# Editing a minibinder against a DinB family protein

The binder covers a surface of its target, a DinB family protein, where helices, strands and proline-rich loops present both hydrophobic and charged side chains.

Target sequence: MIERDGSRHRARSTRLRRSSEDLAMTQKTMTEKDMFLQTFGHECQTTLKLLKAYPAAKGDYKPHERSRSAKELAWTFVIEQGLVDMALKGKIDFSQPMPKPPANLGEVIAAFENASRETTSKVTSATDDTLNRTLQVPTGPGKVGDLRTMDLLWTTLMDQVHHRGQLSVYTRMAGGKVPSIYGPSADEPWM

Starting binder, 63 residues in three helices: SILTFSEMEEIVEEYFFGGDDDYSDDEYESKTFLLLAILDFLSPETEEEAIEIVELAKKYFNS

In silico complex, binder last:
């Protein structure tokens, strides 16, 4: 409730207190959630740009017999949104249903668009308490550890960026053109 | 020491699903890809390490 301290007379605009309050009222402090959502949105658009540039007929392409195919690599982008959903629900639980992998790359791309929008909505709605809660996760062979939910969100986003880098190599090897990954915003010094 | 995607897939089939009850095709496919993402993230160096992760997932994270 904005109450009167300066309200009955805005004369406090020349006083240090009113000026500070005016700045606070006109500027929103970025929370960690806000920073995540901004970064997640930018990175997902970049991932989607690369996915749409990938040669549609080459979804089954593998750079090596022991490697996953391009569509299998792209499916990890969708699976990671499912892990985020589990984290936001407070438990990593492999008994929960997950989206079925589709047969072709176009359907993988559509699933990623939908899943990224759902993640944005879920994180927007999440409380700071939920985001700061810890949950048990597997951390290695025979090892379980505690991870803050927000850290899992950042880790999965970093993993998306890592796999996107792998997909850019697939794209060139499959005969496609790799778009600018960080376009004007990555090449221009506002970041 | 680097496991292939196919090798990890075989480990999931044997050590998560092996000897177990009826999973629907959808459940099998979705759980398989989830476990493969976890294995990829944790990056086990040996078959034995990957088995330990899958068995841990089955025992402690599957309920």
């Amino acid at each position: 409730m904005i109450e009167r301290d300066g309200s009955r007379h805005r004369a406090r605009s020349t006083r240090l207190r009113r000026s500070s309050e005016d700045l606070a009222m006109t500027q929103k402090t970025m929370t960690e959630k806000d920073m995540f959502l901004q970064t997640f949105g930018h990175e997902c658009q970049t991932t989607l740009k690369l996915l749409k540039a990938y040669p549609a007929a080459k979804g089954d392409y593998k750079p090596h017999e022991r490697s996953r195919s391009a569509k299998e690599l792209a499916w990890t982008f969708v699976i990671e949104q499912g892990l985020v959903d589990m984290a936001l629900k407070g438990k990593i639980d492999f008994s929960q249903p997950m989206p079925k992998p589709p047969a072709n790359l176009g359907e993988v791309i559509a699933a990623f668009e939908n899943a990224s929008r759902e993640t944005t909505s879920k994180v927007t709605s999440a409380t700071d308490d939920t985001l700061n809660r810890t949950l048990q996760v597997p951390t290695g062979p025979g090892k379980v550890g505690d991870l803050r939910t927000m850290d899992l969100l950042w880790t999965t986003l970093m993993d998306q960026v890592h796999h996107r880098g792998q997909l850019s190599v697939y794209t060139r090897m499959a005969g496609g053109k790799v778009p600018s990954i960080y376009g004007p915003s990555a090449d221009e010094p506002w970041m | 020491s680097i496991l292939t995607f196919s090798e990890m897939e075989e480990i999931v089939e044997e050590y998560f699903f092996g000897g177990d009850d009826d999973y629907s095709d959808d459940e099998y496919e979705s759980k398989t890809f989830l476990l493969l993402a976890i294995l990829d993230f944790l990056s086990p160096e040996t078959e034995e390490e990957a088995i330990e992760i899958v068995e841990l997932a089955k025992k402690y994270f599957n309920s």

Every structure and outcome here is a computed prediction, and none is measured. Each candidate is made from the parent, the best design so far. Edited residues always belong to the binder, and the partners they touch to the target.

## S1→K, A37→S, D40→Y

Q: Terminal S1 has no steady partner. In helix 2, A37 touches target I79, while D40 salt-bridges R68 and hydrogen-bonds H163. How do these edits fare?

A: The candidate comes out behind in the prediction, with no reliable placement. Tyrosine may fit poorly between R68 and H163, though no edit is isolated.

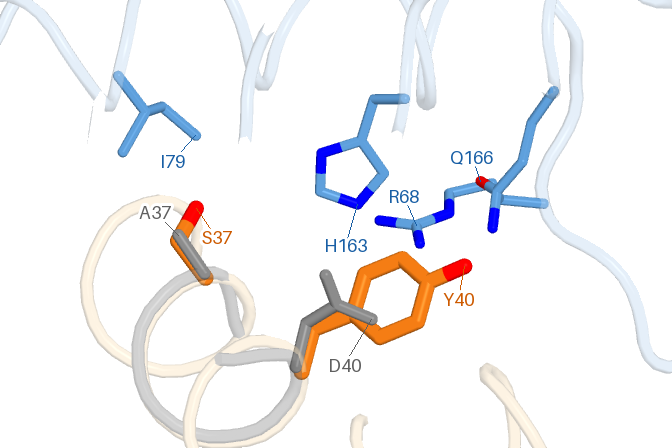
D40→Y and A37→S overlaid on the parent's pose near R68, I79, H163 and Q166, with old side chains gray, new ones orange and target residues blue. In every panel, a dashed line is a polar contact in that particular model; the discussion ignores those that don't recur across predictions.

## D26→R, F41→Y

Q: In helix 2, D26 salt-bridges target K100, and F41 rests against T155 and D159. What do a reversed charge and an added hydroxyl do?

A: The prediction puts this candidate behind, its position uncertain. Repulsion between R26 and target K100 could contribute.

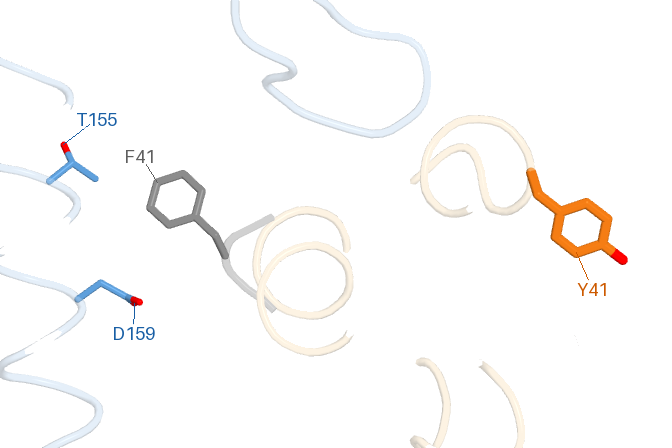
F41→Y overlaid on the parent's pose, beside target T155 and D159.

## L34→E, D40→W, I53→Y

Q: L34 in helix 2 meets target L83, F94 and M98, D40 pairs with R68, and I53 in helix 3 touches G140 and P141. What follows from replacing them?

A: The candidate falls behind, without a dependable pose. Burying glutamate among hydrophobic residues is probably costly, and the rings may crowd their sites.

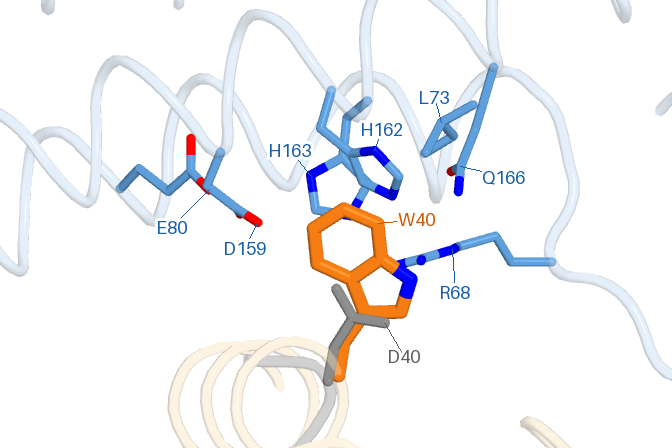
D40→W overlaid on the parent's pose, near target R68, D159 and H163.

## K31→L, F33→T, I38→Y

Q: Along helix 2, K31 hydrogen-bonds the target's F94 backbone, F33 touches W75, I79 and P101, and I38 meets L83 and F94. Where does this candidate land?

A: Behind the parent, with its docking unresolved. Leucine cannot make lysine's hydrogen bond, and the other size changes may disturb packing.

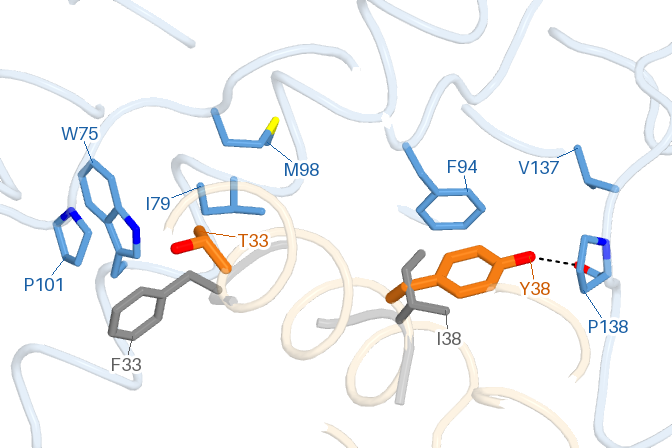
F33→T and I38→Y with target W75, I79, F94 and P101.

## I38→K, F41→R, I53→V

Q: I38 touches target L83 and F94, F41 meets T155 and D159, and I53 lies against G140 and P141. How do two positive charges and a shorter side chain compare?

A: They come out behind, and no trustworthy pose emerges. Lysine in a hydrophobic spot is one plausible cause.

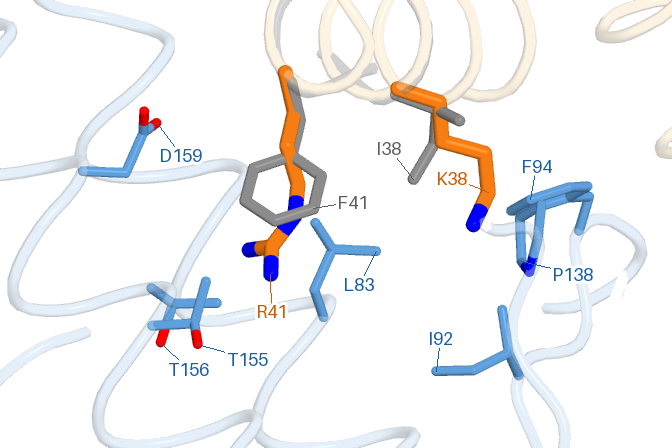
I38→K and F41→R overlaid on the parent's pose, near target L83, F94 and D159.

## E7→D, F41→M, N62→L

Q: E7 in helix 1 lacks a steady partner, F41 touches target T155 and D159, and N62 in the tail hydrogen-bonds the S95 backbone. What happens?

A: The candidate comes out far ahead in the prediction and becomes the parent. D7 salt-bridges target R66, which binder T4 and E10 now also engage. M41 adds T156 to the old contacts, and L62 lies against F94 and S95. Charge pairing and hydrophobic packing may both help, but their shares are unknown.

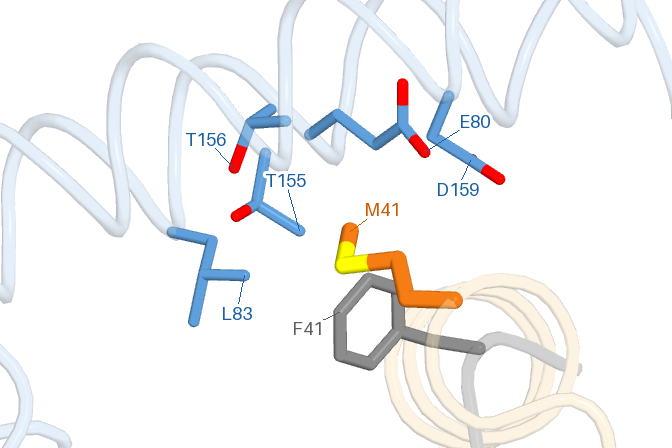
F41→M among target E80, L83, T155, T156 and D159.

## L42→R, Y60→F

Q: L42 in helix 2 touches target P138 and T139, and Y60 in helix 3 meets Q136 and V144. What comes of adding a charge and removing a hydroxyl?

A: The design drops far behind and cannot be placed reliably. Arginine probably suits this strand surface less than leucine, though the hydroxyl may matter too.

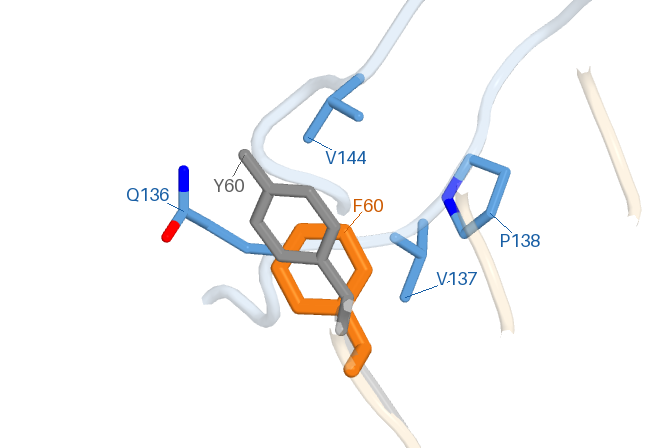
Y60→F overlaid on the parent's pose, beside target Q136, V137, P138 and V144.

## F33→M, S63→R

Q: F33 touches target E72, W75, I79 and P101, while terminal S63 hydrogen-bonds K91 through its own backbone. How does this pair fare?

A: It comes out ahead, and both edits carry forward. M33 keeps E72 and W75, R63 hydrogen-bonds Q136, and binder E27 reaches P97. Methionine's flexibility or the new hydrogen bond could be responsible.

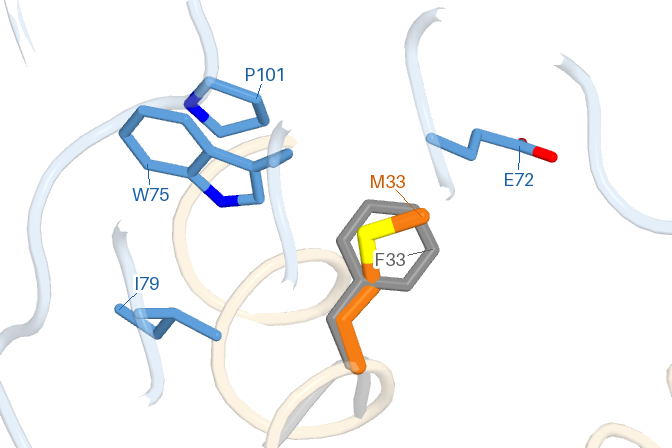
F33→M with target E72, W75, I79 and P101.

## M33→R, L34→R, L42→S

Q: M33 meets target E72 and W75, L34 touches I79, L83, F94 and M98, and L42 covers P138 and T139. What do polar replacements do?

A: They leave the candidate far behind, with no settled pose. Helix 2 likely loses too much of its hydrophobic face.

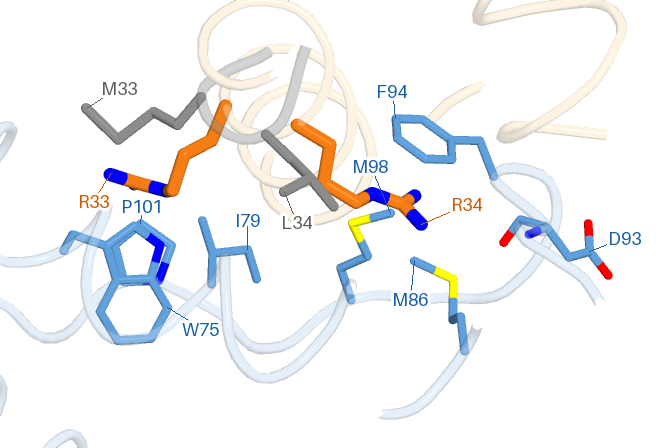
L34→R and M33→R overlaid on the parent's pose, near target W75, I79, F94 and M98.

## S6→G, A37→N, M41→R

Q: S6 in helix 1 hydrogen-bonds target R66, A37 touches E80, and M41 meets T155, T156 and D159. What is the result?

A: The prediction is about level, so the parent stays. N37 hydrogen-bonds R68 and E80 and touches T76 and H163, while G6 and R41 only graze the target. Gains may offset losses.

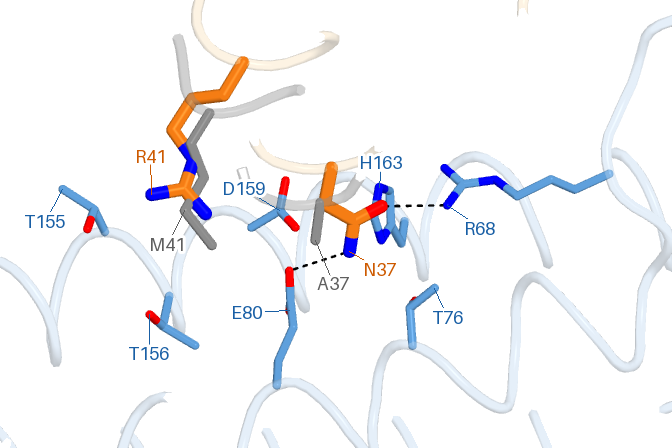
A37→N and M41→R with target R68, T76, E80, T155 and H163.

## D40→S, A57→M, Y60→N

Q: D40 hydrogen-bonds target H163 but sits near the like-charged D159. In helix 3, A57 skims P138, and Y60 touches Q136 and V144. Where do these edits lead?

A: Roughly to a tie, and none is kept. S40 and N60 make little contact, while M57 settles against F94 and P138. That packing, plus relief of charge repulsion, may compensate.

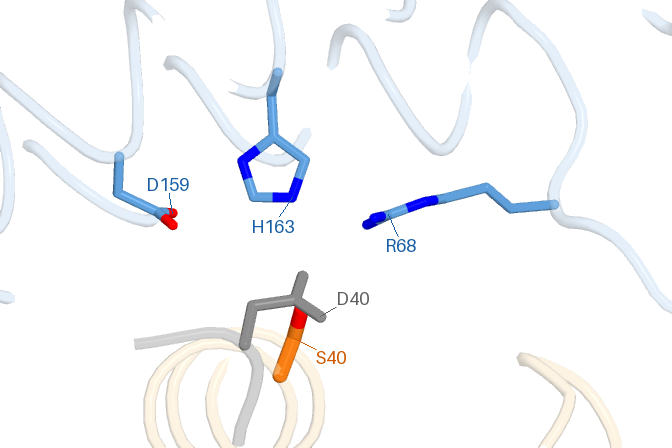
D40→S beside target R68, D159 and H163.

## K31→E, M41→R, E52→K

Q: K31 hydrogen-bonds the target backbone at F94, as E52 in helix 3 does at G142. M41 touches T155, T156 and D159. What does rearranging charges do?

A: The candidate trails far behind, its placement doubtful. Since M41→R also appears in a level candidate, suspicion falls on the reversals, which may break both hydrogen bonds.

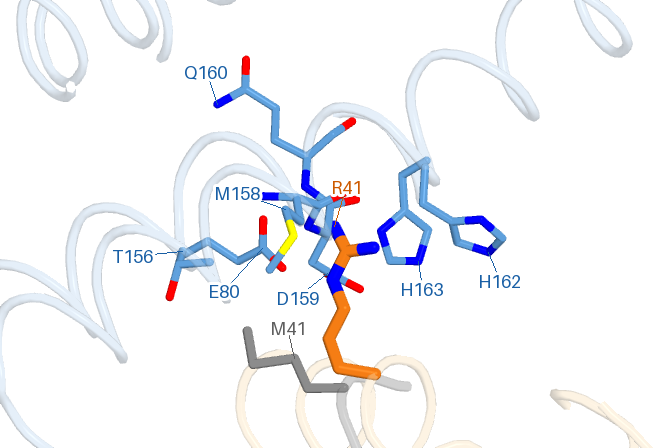
M41→R overlaid on the parent's pose, near target E80, T156, D159 and H163.

## D7→E, A37→S, L42→Y

Q: D7 salt-bridges target R66, A37 touches E80, and L42 rests on P138 and T139. How do the replacements compare?

A: They come out far behind, lacking a credible pose. Every candidate replacing L42 loses heavily, suggesting that leucine fits closely, although other edits always accompany it.

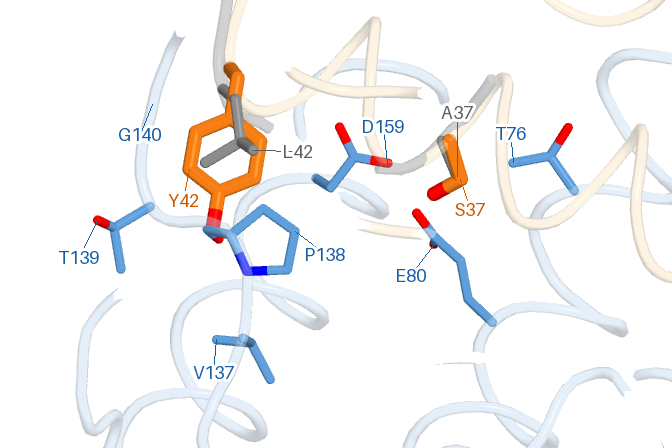
L42→Y and A37→S overlaid on the parent's pose, near target E80, P138 and T139.

## S30→Q, M33→L, L62→N

Q: S30 in helix 2 hydrogen-bonds target W75 and the P99 backbone, M33 meets E72 and W75, and L62 touches F94 and S95. What follows?

A: The prediction places the candidate far behind. Q30 hydrogen-bonds the M98 backbone, L33 touches W75, I79 and P101, and N62 hardly reaches F94. Lost packing at position 62 may matter, but the contacts do not fully explain so large a drop.

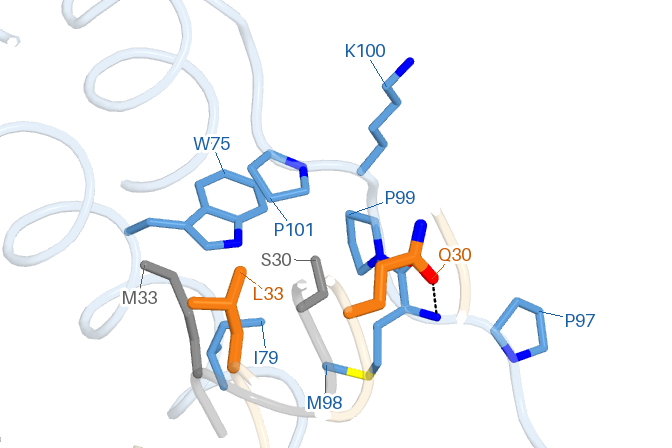
S30→Q and M33→L with target W75, I79, M98, P99 and P101.

## M8→L, Y28→K, L34→V

Q: M8 in helix 1 and Y28 in helix 2 have no steady target partners, while L34 touches I79, L83, F94 and M98. How does this candidate fare?

A: It moves ahead, and all three edits stay. V34 keeps I79, F94 and M98, and binder I38 takes over target L83. L8 and K28 still make no steady contact. Valine may let the helix settle differently, or the other edits may help indirectly.

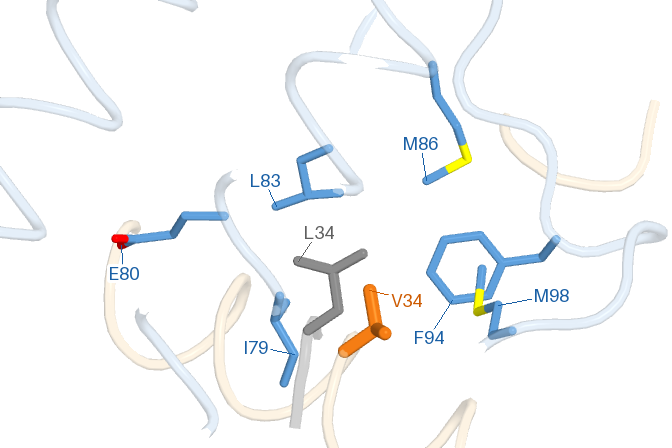
L34→V among target I79, L83, F94 and M98.

## The best design

The overall best carries E7→D, M8→L, Y28→K, F33→M, L34→V, F41→M, N62→L and S63→R. It comes out far ahead of the start, with a confidently predicted interface.

Final sequence: SILTFSDLEEIVEEYFFGGDDDYSDDEKESKTMVLLAILDMLSPETEEEAIEIVELAKKYFLR

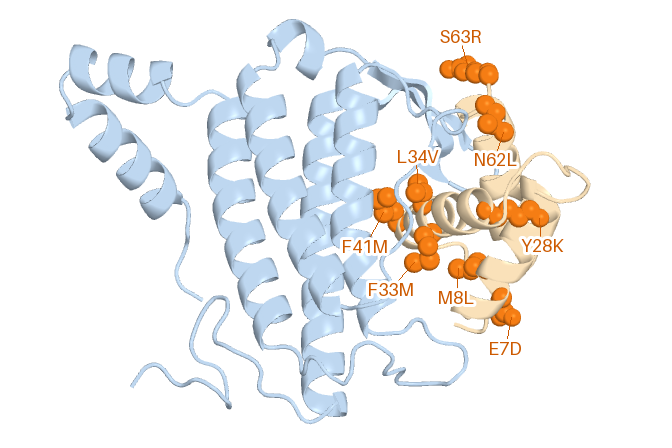
The whole final complex, with the target pale blue, the binder pale orange and changed side chains as orange spheres.

## What this target wants from a binder

The predictions favor hydrophobic cover around target F94, supplied by binder F16, V34, L35, I38, F61 and L62. They also favor L42, I53 and L56 along the target stretch from P138 to V144, and flexible methionines at binder positions 33 and 41, facing W75 and D159.

Polar contacts complete the modelled interface. Acidic binder D7 and E10 pair with target R66, and D26 with K100, while S30, K31 and E52 hydrogen-bond the target backbone.

Because edits come in groups, the cautions are inferences. The predictions disfavor charges at binder positions 34, 38 and 42, aromatic rings at 38, 40 and 42, and charge reversals at 26, 31 and 52.